# Mutating a minibinder against a Ruficoccus protease inhibitor I42 family protein

The starting design was a helical minibinder of 87 residues, directed at a protease inhibitor I42 family protein from Ruficoccus, possibly a single domain of it. All structures and binding outcomes here were computed from modeled complexes, not measured.

Target sequence: MIALVFAGCQCGESSGGSGSLSDGQTLGMASNGETFQMRVGDTFSVSLPSNPSTGYSWQLDDSYKPVLTMPGGAQSQTFSAGTTAIVGAPGIATWTFKAAKAGETKLRLEYARAWEKDTPPTEVFEITVNVTE

Starting binder sequence: SNLNKKELIQKLRDVYEELRREHPLEKDSEKHLKDVFKAIIDAVKDGDLDDVARNMNTATQMVEYLGMEDDRFEELVEEVMDYVENN

Predicted starting complex, target first:
Amino acid sequence: MIALVFAGCQCGESSGGSGSLSDGQTLGMASNGETFQMRVGDTFSVSLPSNPSTGYSWQLDDSYKPVLTMPGGAQSQTFSAGTTAIVGAPGIATWTFKAAKAGETKLRLEYARAWEKDTPPTEVFEITVNVTE
Amino acid sequence: SNLNKKELIQKLRDVYEELRREHPLEKDSEKHLKDVFKAIIDAVKDGDLDDVARNMNTATQMVEYLGMEDDRFEELVEEVMDYVENN
Repeated sequence: MIALVFAGCQCGESSGGSGSLSDGQTLGMASNGETFQMRVGDTFSVSLPSNPSTGYSWQLDDSYKPVLTMPGGAQSQTFSAGTTAIVGAPGIATWTFKAAKAGETKLRLEYARAWEKDTPPTEVFEITVNVTE
Repeated sequence: SNLNKKELIQKLRDVYEELRREHPLEKDSEKHLKDVFKAIIDAVKDGDLDDVARNMNTATQMVEYLGMEDDRFEELVEEVMDYVENN
């Protein structure tokens, strides 16, 4: 009885799912479209599946600056292919960010070939991060 | 590392040919490896350092995913990134 009446209330699982990012937390694809709160000095990571054998990789938009930084620069991005990558199995790409400045920013990654500039990305990961002192 | 533009382009070509010879690939993967190395070389020629870095990063992921890493490729990555930082 209650389940049938609640069809509308399950809409509460909409994109309004915001929450606090714990220091050192790793986000995955399920966090796409969400909004997070964090404090200056905290870190988090994003890990996304990637199959670069097709030339596709995640392209990081610069709009996260200066609210977030990548504390190792280029070294804050890693890729793990696993033990076998011969046929279609995805690897994992990971980025580590630090909240450097209070403010709100979007963090956007686009799955594309970097050299095909006129082609839309085939996948987008985007979150909103609100950083407080 | 202190490679100039011409030396870097030649190193990119040499490493690409070594990888292709030593690591047989299926046709589609071979095409994509060729395309990304060409994109890096073209970006170096054009002085587009951001594109050099982006495409070198893609190439590094591709080489790792395909199990093709060796010391020569890792040396190339360092030389490309040094070039980007110093130009």

The binder met the target through two helices. On helix 2, Asp35, Val36 and Ala39 rested against target Trp115, and His32 against target Thr54. On helix 3, Gln61, Met62, Glu64, Tyr65 and Leu66 covered the target's Asn51–Ser53 loop segment and its strand residue Phe79. Binder Thr58 hydrogen-bonded to target Ser57, and binder Asp51 and Arg54 lay near target Lys117.

Each design was made from, and compared with, the best so far, called the current lead.

## Ser29→Glu, Leu33→Phe and Arg72→Glu

Binder Ser29, on helix 2, grazed target Ser53, while Leu33 and Arg72 (helix 4) made no lasting target contact. With these mutations, the predicted complex was tighter, and the design became the current lead. Glu29 still only grazed Ser53 and the other two stayed clear, so the contacts did not explain the gain.

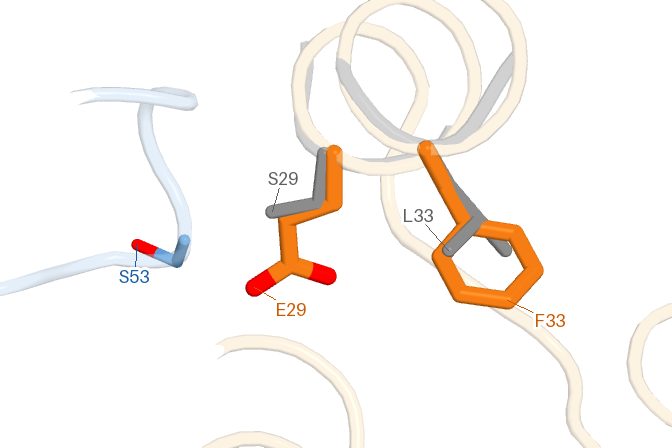
Ser29→Glu and Leu33→Phe near target Ser53, with old side chains gray, new ones orange and target residues blue. The close-ups each come from a single predicted structure, whose polar contacts are dashed; a bond that most other predictions lack is treated as absent in the text.

## Asp35→Glu, Asn57→Gln and Leu66→Phe

Binder Asp35 lay against target Trp115, while Asn57 and Leu66 brushed target Gln77 and Ser53, respectively. Carrying these mutations, the binder was greatly impaired in predicted binding. Its pose changed: Glu35 left the interface, Phe66 met Trp115, and Gln57 still brushed Gln77. The longer side chains may not have fitted the original arrangement.

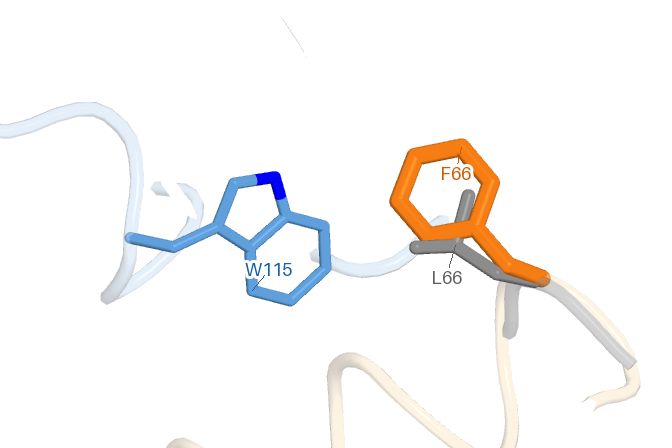
Leu66→Phe and target Trp115, with the old binder laid onto the new pose.

## Gln10→Glu, Val36→Ile and Glu64→Arg

Binder Gln10, on helix 1, was away from the target; Val36 contacted target Trp115, and Glu64 target Phe79. Judged against the current lead, this design's modeled hold was far looser. Ile36 stayed on Trp115, Arg64 hydrogen-bonded to the backbone of target Gln77, and binder Thr58 gained a hydrogen bond to target Gln59. These added contacts did not account for the loss, though crowding at Trp115 was one possibility.

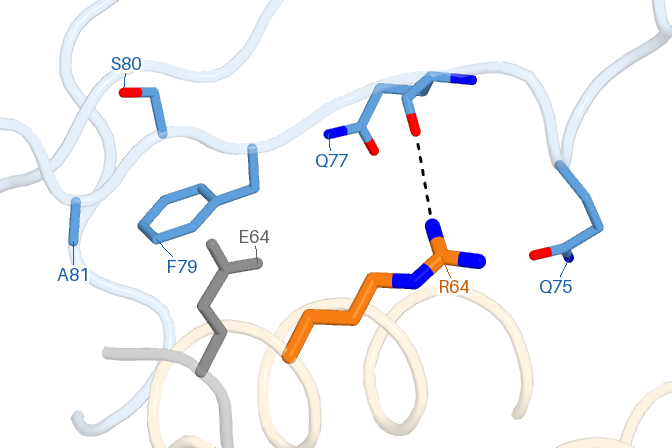
Glu64→Arg with target Gln77, Phe79 and nearby residues.

## Glu29→Leu and Ala39→Glu

Binder Glu29 skimmed target Ser53, and Ala39 sat against target Trp115. The prediction for this pair was much weaker binding. No reliable pose emerged. A charged side chain may have suited the tryptophan ring poorly compared with alanine's methyl group, although Leu29 could also have contributed.

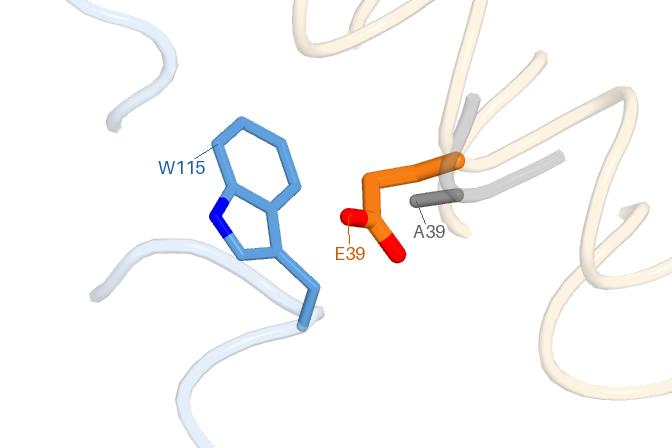
Ala39→Glu beside target Trp115.

## Glu17→Lys and Glu29→Gln

Binder Glu17, on helix 1, had no persistent target contact, and Glu29 lay at the fringe of target Ser53. Introducing both mutations was predicted to improve binding, and the design became the current lead. Lys17 stayed clear, Gln29 lightly touched target Ser53 and Thr54, and binder His32 gained contacts with target Arg113 and Trp115. A neutral amide may have suited this polar loop, but the overall charge had also shifted.

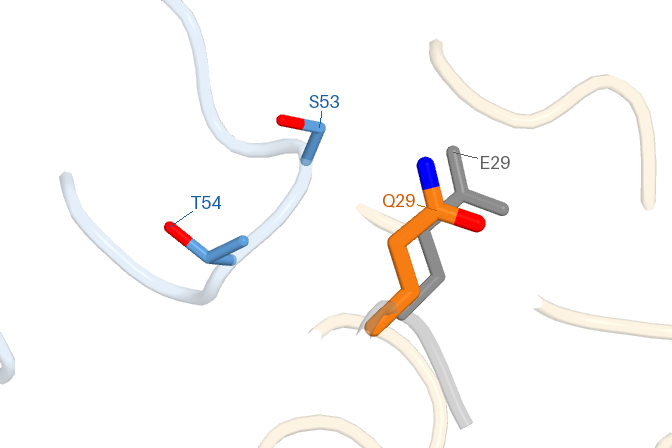
Glu29→Gln beside target Ser53 and Thr54.

## Asp51→Lys and Arg54→Tyr

Binder Asp51 formed a salt bridge with target Lys117, while Arg54 placed a like charge near it. Once both were replaced, the computed complex was far weaker, with no dependable pose. Lys51 could have turned attraction into repulsion, and the rigid Tyr54 ring may have fitted poorly.

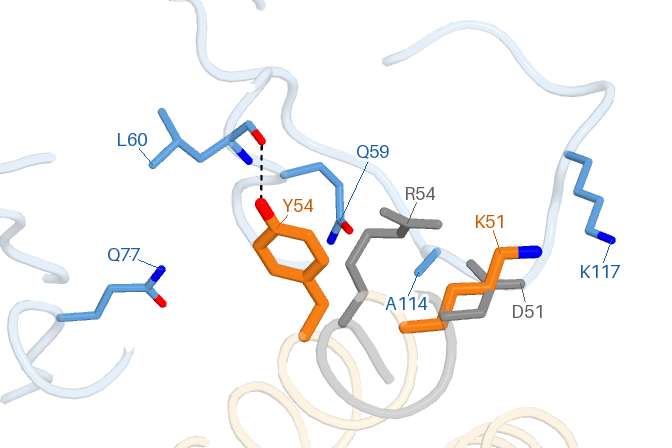
Asp51→Lys and Arg54→Tyr with target Gln59, Lys117 and nearby residues.

## His32→Ala and Val77→Ala

Binder His32 contacted target Thr54, Arg113 and Trp115 and hydrogen-bonded to Arg113; binder Val77, on helix 4, was off the interface. With both alanines, the binder showed improved predicted binding and became the current lead. Ala32 kept Thr54 and Trp115 but gave up Arg113, while binder Gln29 settled against target Ser53 and Tyr65 against target Ala89. A small, helix-favoring residue at position 32 may have allowed closer seating, though its effect was not separated from that of Ala77.

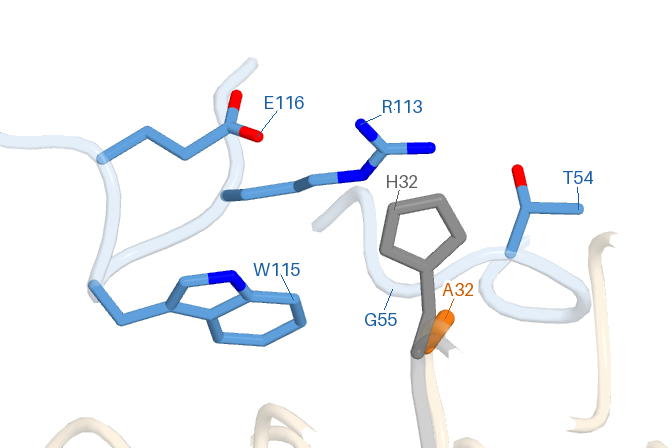
His32→Ala with target Thr54, Arg113, Trp115 and their neighbors.

## Arg54→Lys and Asn55→Val

Binder Arg54 remained near target Lys117, and Asn55 grazed target Ala114 and Trp115. Against the current lead, this design's predicted hold was neither firmer nor looser, so it was not kept. Lys54 brushed target Gln59, and Val55 leaned on Trp115. Lysine preserved a long, positive side chain, which may explain the tolerance; the added nonpolar contact brought no evident net benefit.

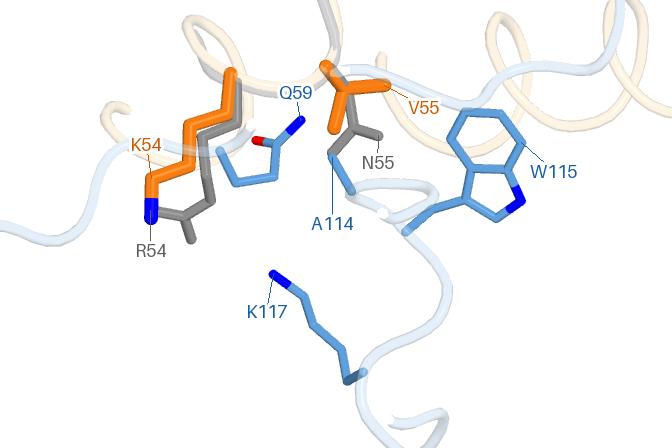
Arg54→Lys and Asn55→Val with target Gln59, Ala114, Trp115 and Lys117.

## Ala32→Gly, Phe33→Leu and Glu64→Met

Binder Ala32 touched target Thr54 and Trp115, Phe33 was off the interface, and Glu64 now only skimmed target Phe79, Ser80 and Ala81. Binding was predicted to be essentially unchanged, and the current lead stood. Gly32 made only faint contact, whereas Met64 rested on Phe79, as suits a nonpolar chain beside a ring. Small losses and gains may have canceled.

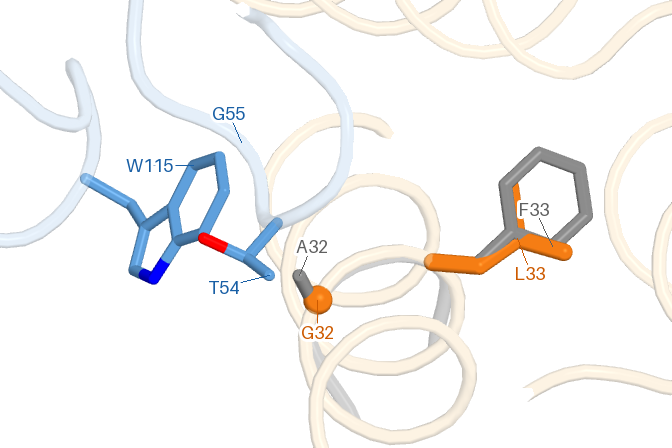
Ala32→Gly and Phe33→Leu near target Thr54, Gly55 and Trp115.

## Asp51→Glu and Met62→Pro

Binder Asp51 paired with target Lys117, and Met62 lay over target Pro52 and Gly55. Together, the mutations were expected to weaken binding severely. The binder could not be placed with certainty. Glu51 retained the negative charge, making proline the likelier cause: it lacks the backbone amide hydrogen needed within a helix, and it cannot match methionine's reach.

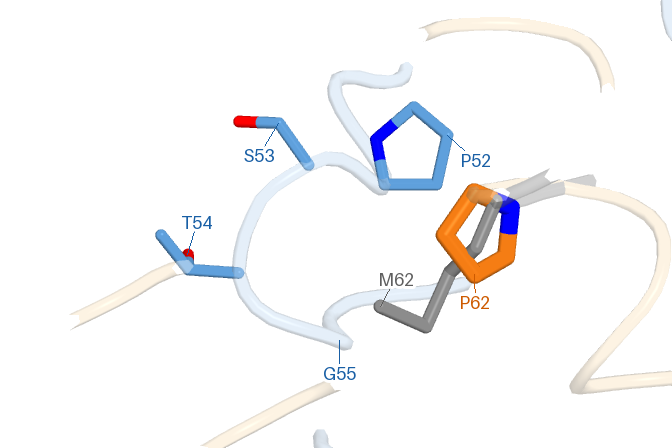
Met62→Pro beside the target loop from Pro52 to Gly55.

## Ala39→Trp, Gln61→Thr and Tyr65→Leu

Binder Ala39 faced target Trp115, and Gln61 touched target Pro52 and Phe79. Tyr65 nestled among target Asn51, Pro52, Ser53, Phe79, Ala89 and Pro90, hydrogen-bonding to the Ala89 backbone. With all three replaced, the predicted complex was much weaker and its pose uncertain. Trp39 may have been too large, Thr61 too short, or Leu65 a poor substitute for a ring bearing a hydroxyl.

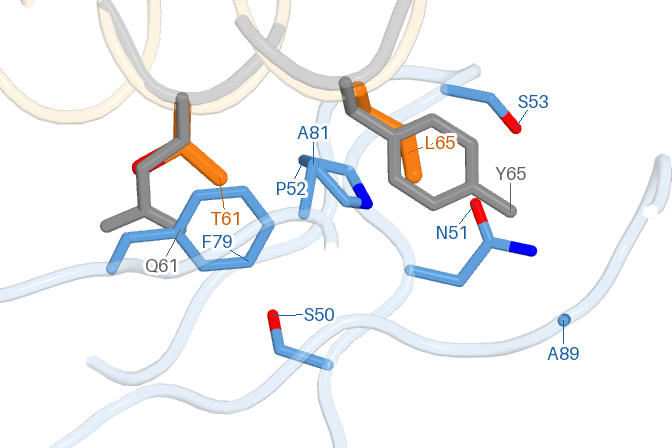
Tyr65→Leu and Gln61→Thr near target Pro52, Phe79 and Ala89, with the variant laid onto the earlier design's pose.

## Val36→Ile and Arg54→Ser

Binder Val36 pressed against target Trp115, and Arg54 neighbored target Lys117. Carrying this pair, the binder was strongly impaired in computed binding. Ile36 still met Trp115 and Ser54 hydrogen-bonded to target Gln59, but binder Met62 lost target Gly55 and Tyr65 lost its packing against target Ala89. Both designs containing Ile36 had fared badly, suggesting that even one extra carbon might disturb the fit, although it was never tested alone.

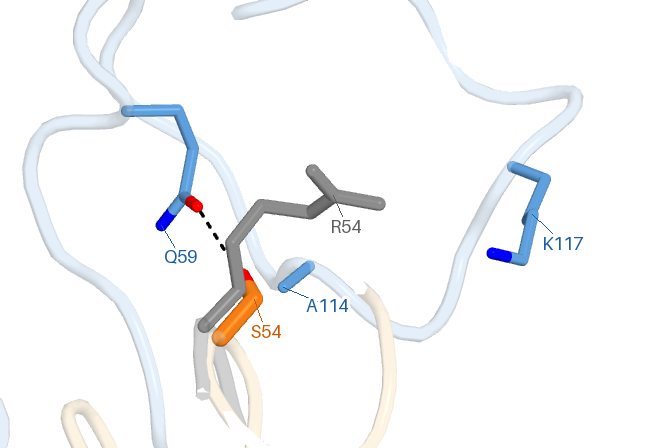
Arg54→Ser with target Gln59, Ala114 and Lys117.

## Met62→Phe and Tyr65→Arg

Binder Met62 and Tyr65 both bore on target Pro52, with Tyr65 also bonded to the backbone of target Ala89. Relative to the current lead, the modeled hold was far looser. No trustworthy pose was found. Phenylalanine may have been too rigid against the loop, and arginine would have put a charge into the partly nonpolar site that tyrosine filled.

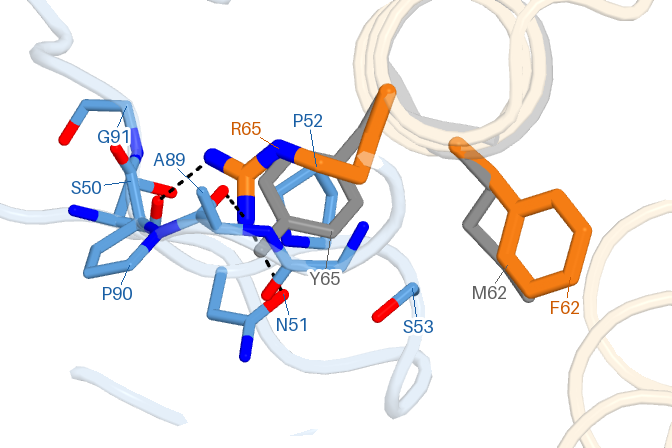
Met62→Phe and Tyr65→Arg with target Ser50–Ser53 and Gly88–Gly91.

## Arg54→Trp and Glu64→Tyr

Binder Arg54 sat near target Lys117, and Glu64 lay at the edge of target Phe79, Ser80 and Ala81. The prediction was for greatly weakened binding. Trp54 reached target Leu60, Tyr64 only grazed Phe79 and Ala81, and binder Gln29 drew away from target Ser53. The bulky rings may have shifted the binder.

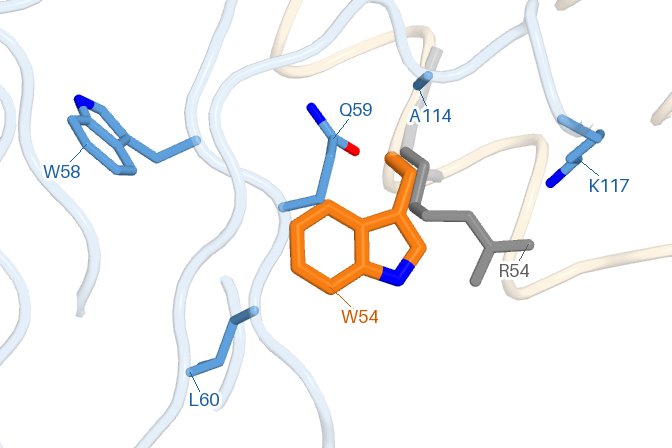
Arg54→Trp with target Gln59, Leu60, Lys117 and nearby residues.

## Ala32→Gly, Asn57→Tyr and Gln61→Phe

Binder Ala32 met target Thr54 and Trp115, Asn57 brushed target Gln77, and Gln61 lay against target Pro52 and Phe79. These mutations were predicted to weaken binding. Phe61 kept both partners and added Gln77, while Gly32 and Tyr57 made only glancing contacts. Since Gly32 had been tolerated in another combination, the aromatic residues were the likelier cause, perhaps being ill-suited to the polar surface around Gln77.

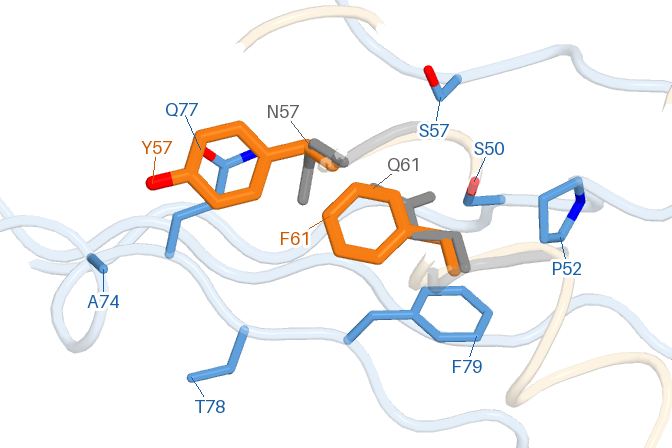
Gln61→Phe and Asn57→Tyr with target Pro52, Gln77, Phe79 and nearby residues.

## Asp51→Asn and Gln61→Glu

Binder Asp51 held the salt bridge to target Lys117, and Gln61 spanned target Pro52 and Phe79. When both were mutated, the predicted complex was about as tight as before, and the current lead was retained. Asn51 only skimmed Lys117, Glu61 kept glutamine's contacts, and binder Asp28 met target Thr54. Both mutations preserved shape, suggesting that the salt bridge was dispensable, unless other changes compensated.

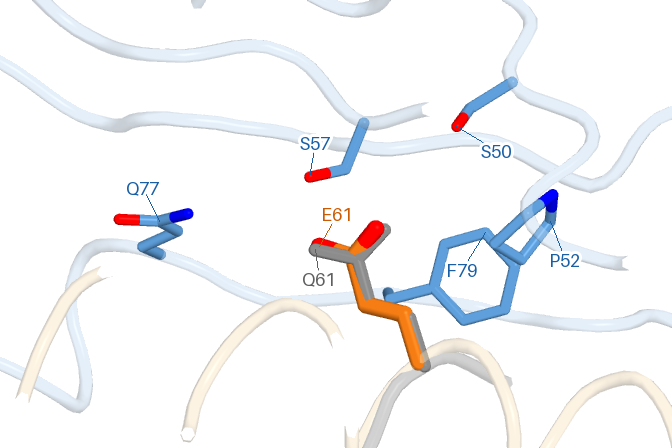
Gln61→Glu with target Pro52, Phe79 and nearby residues.

## Gln61→Trp and Glu64→Tyr

Binder Gln61 and Glu64 both bordered target Phe79, the latter only lightly. With the two aromatic replacements, the binder was impaired in predicted binding. Trp61 spread over target Pro52, Ser57, Gln77 and Phe79, Tyr64 merely brushed target Ala81, and binder Gln29 lost its packing on target Ser53. As with Phe61, broader contact did not evidently mean a better fit.

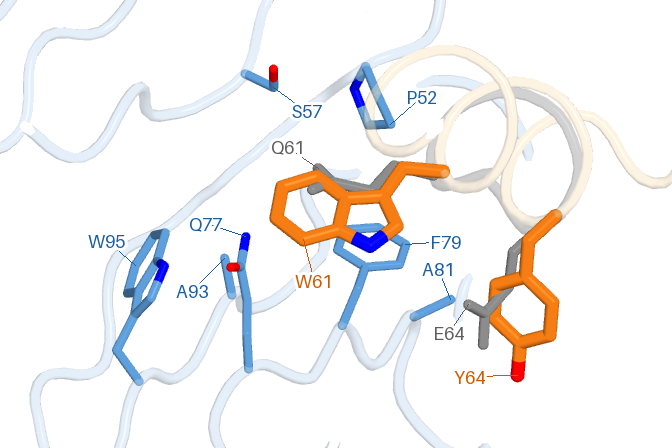
Gln61→Trp and Glu64→Tyr with target Pro52, Gln77, Phe79, Ala81 and nearby residues.

## Asp28→Val and Val36→His

Binder Asp28, on helix 2, grazed target Thr54, and Val36 abutted target Trp115. Compared with the current lead, this design's computed hold was much looser. Val28 rested on Thr54 and His36 on Trp115 and target Gly55, but binder Thr58 lost both Gly55 and its hydrogen bond to target Ser57. The larger, polar histidine may have displaced helix 3, consistent with limited room at position 36.

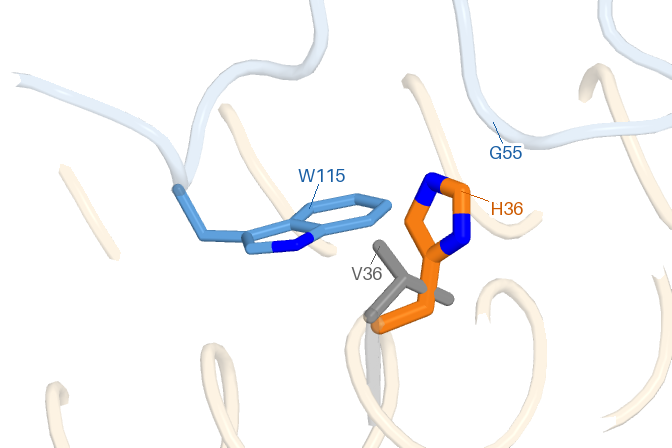
Val36→His with target Gly55 and Trp115.

## The final design

The best design overall was the one that introduced His32→Ala and Val77→Ala. It also carried Glu17→Lys, Ser29→Gln (by way of glutamate), Leu33→Phe and Arg72→Glu. Its predicted binding was far better than that of the starting design, and its interface was modeled with confidence.

Final binder sequence: SNLNKKELIQKLRDVYKELRREHPLEKDQEKAFKDVFKAIIDAVKDGDLDDVARNMNTATQMVEYLGMEDDEFEELAEEVMDYVENN

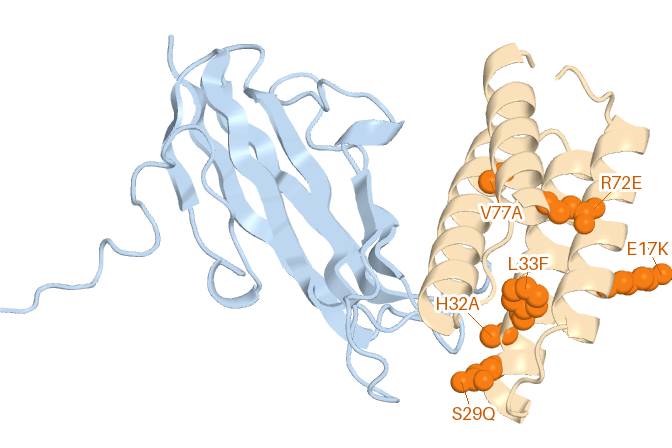
The final complex, with the target pale blue, the binder pale orange and side chains that differ from the start as orange spheres.

## What the target wants from a binder

Because mutations always came in groups, these preferences are inferences. Around target Trp115, the predictions favored compact nonpolar side chains at binder positions 32, 36 and 39, namely alanine, valine and alanine, alongside Asp35. Near target Ser53, they favored the neutral, polar Gln29.

On helix 3, they favored Tyr65 between target Pro52, Phe79 and Ala89, flexible Met62 over Pro52 and Gly55, and Thr58 hydrogen-bonded to Ser57. Binder position 61 suited glutamine or glutamate, position 51 aspartate or asparagine, and position 54 arginine or lysine, despite the nearby target Lys117.

The predictions argued against enlarging binder positions 36 and 39, replacing Met62 or Tyr65, putting proline in helix 3, placing a positive charge at 51, and adding aromatic bulk at 54, 61, 64 or 66. Overall, they favored a close fit against target Trp115 and the Pro52 loop over additional contacts from larger side chains.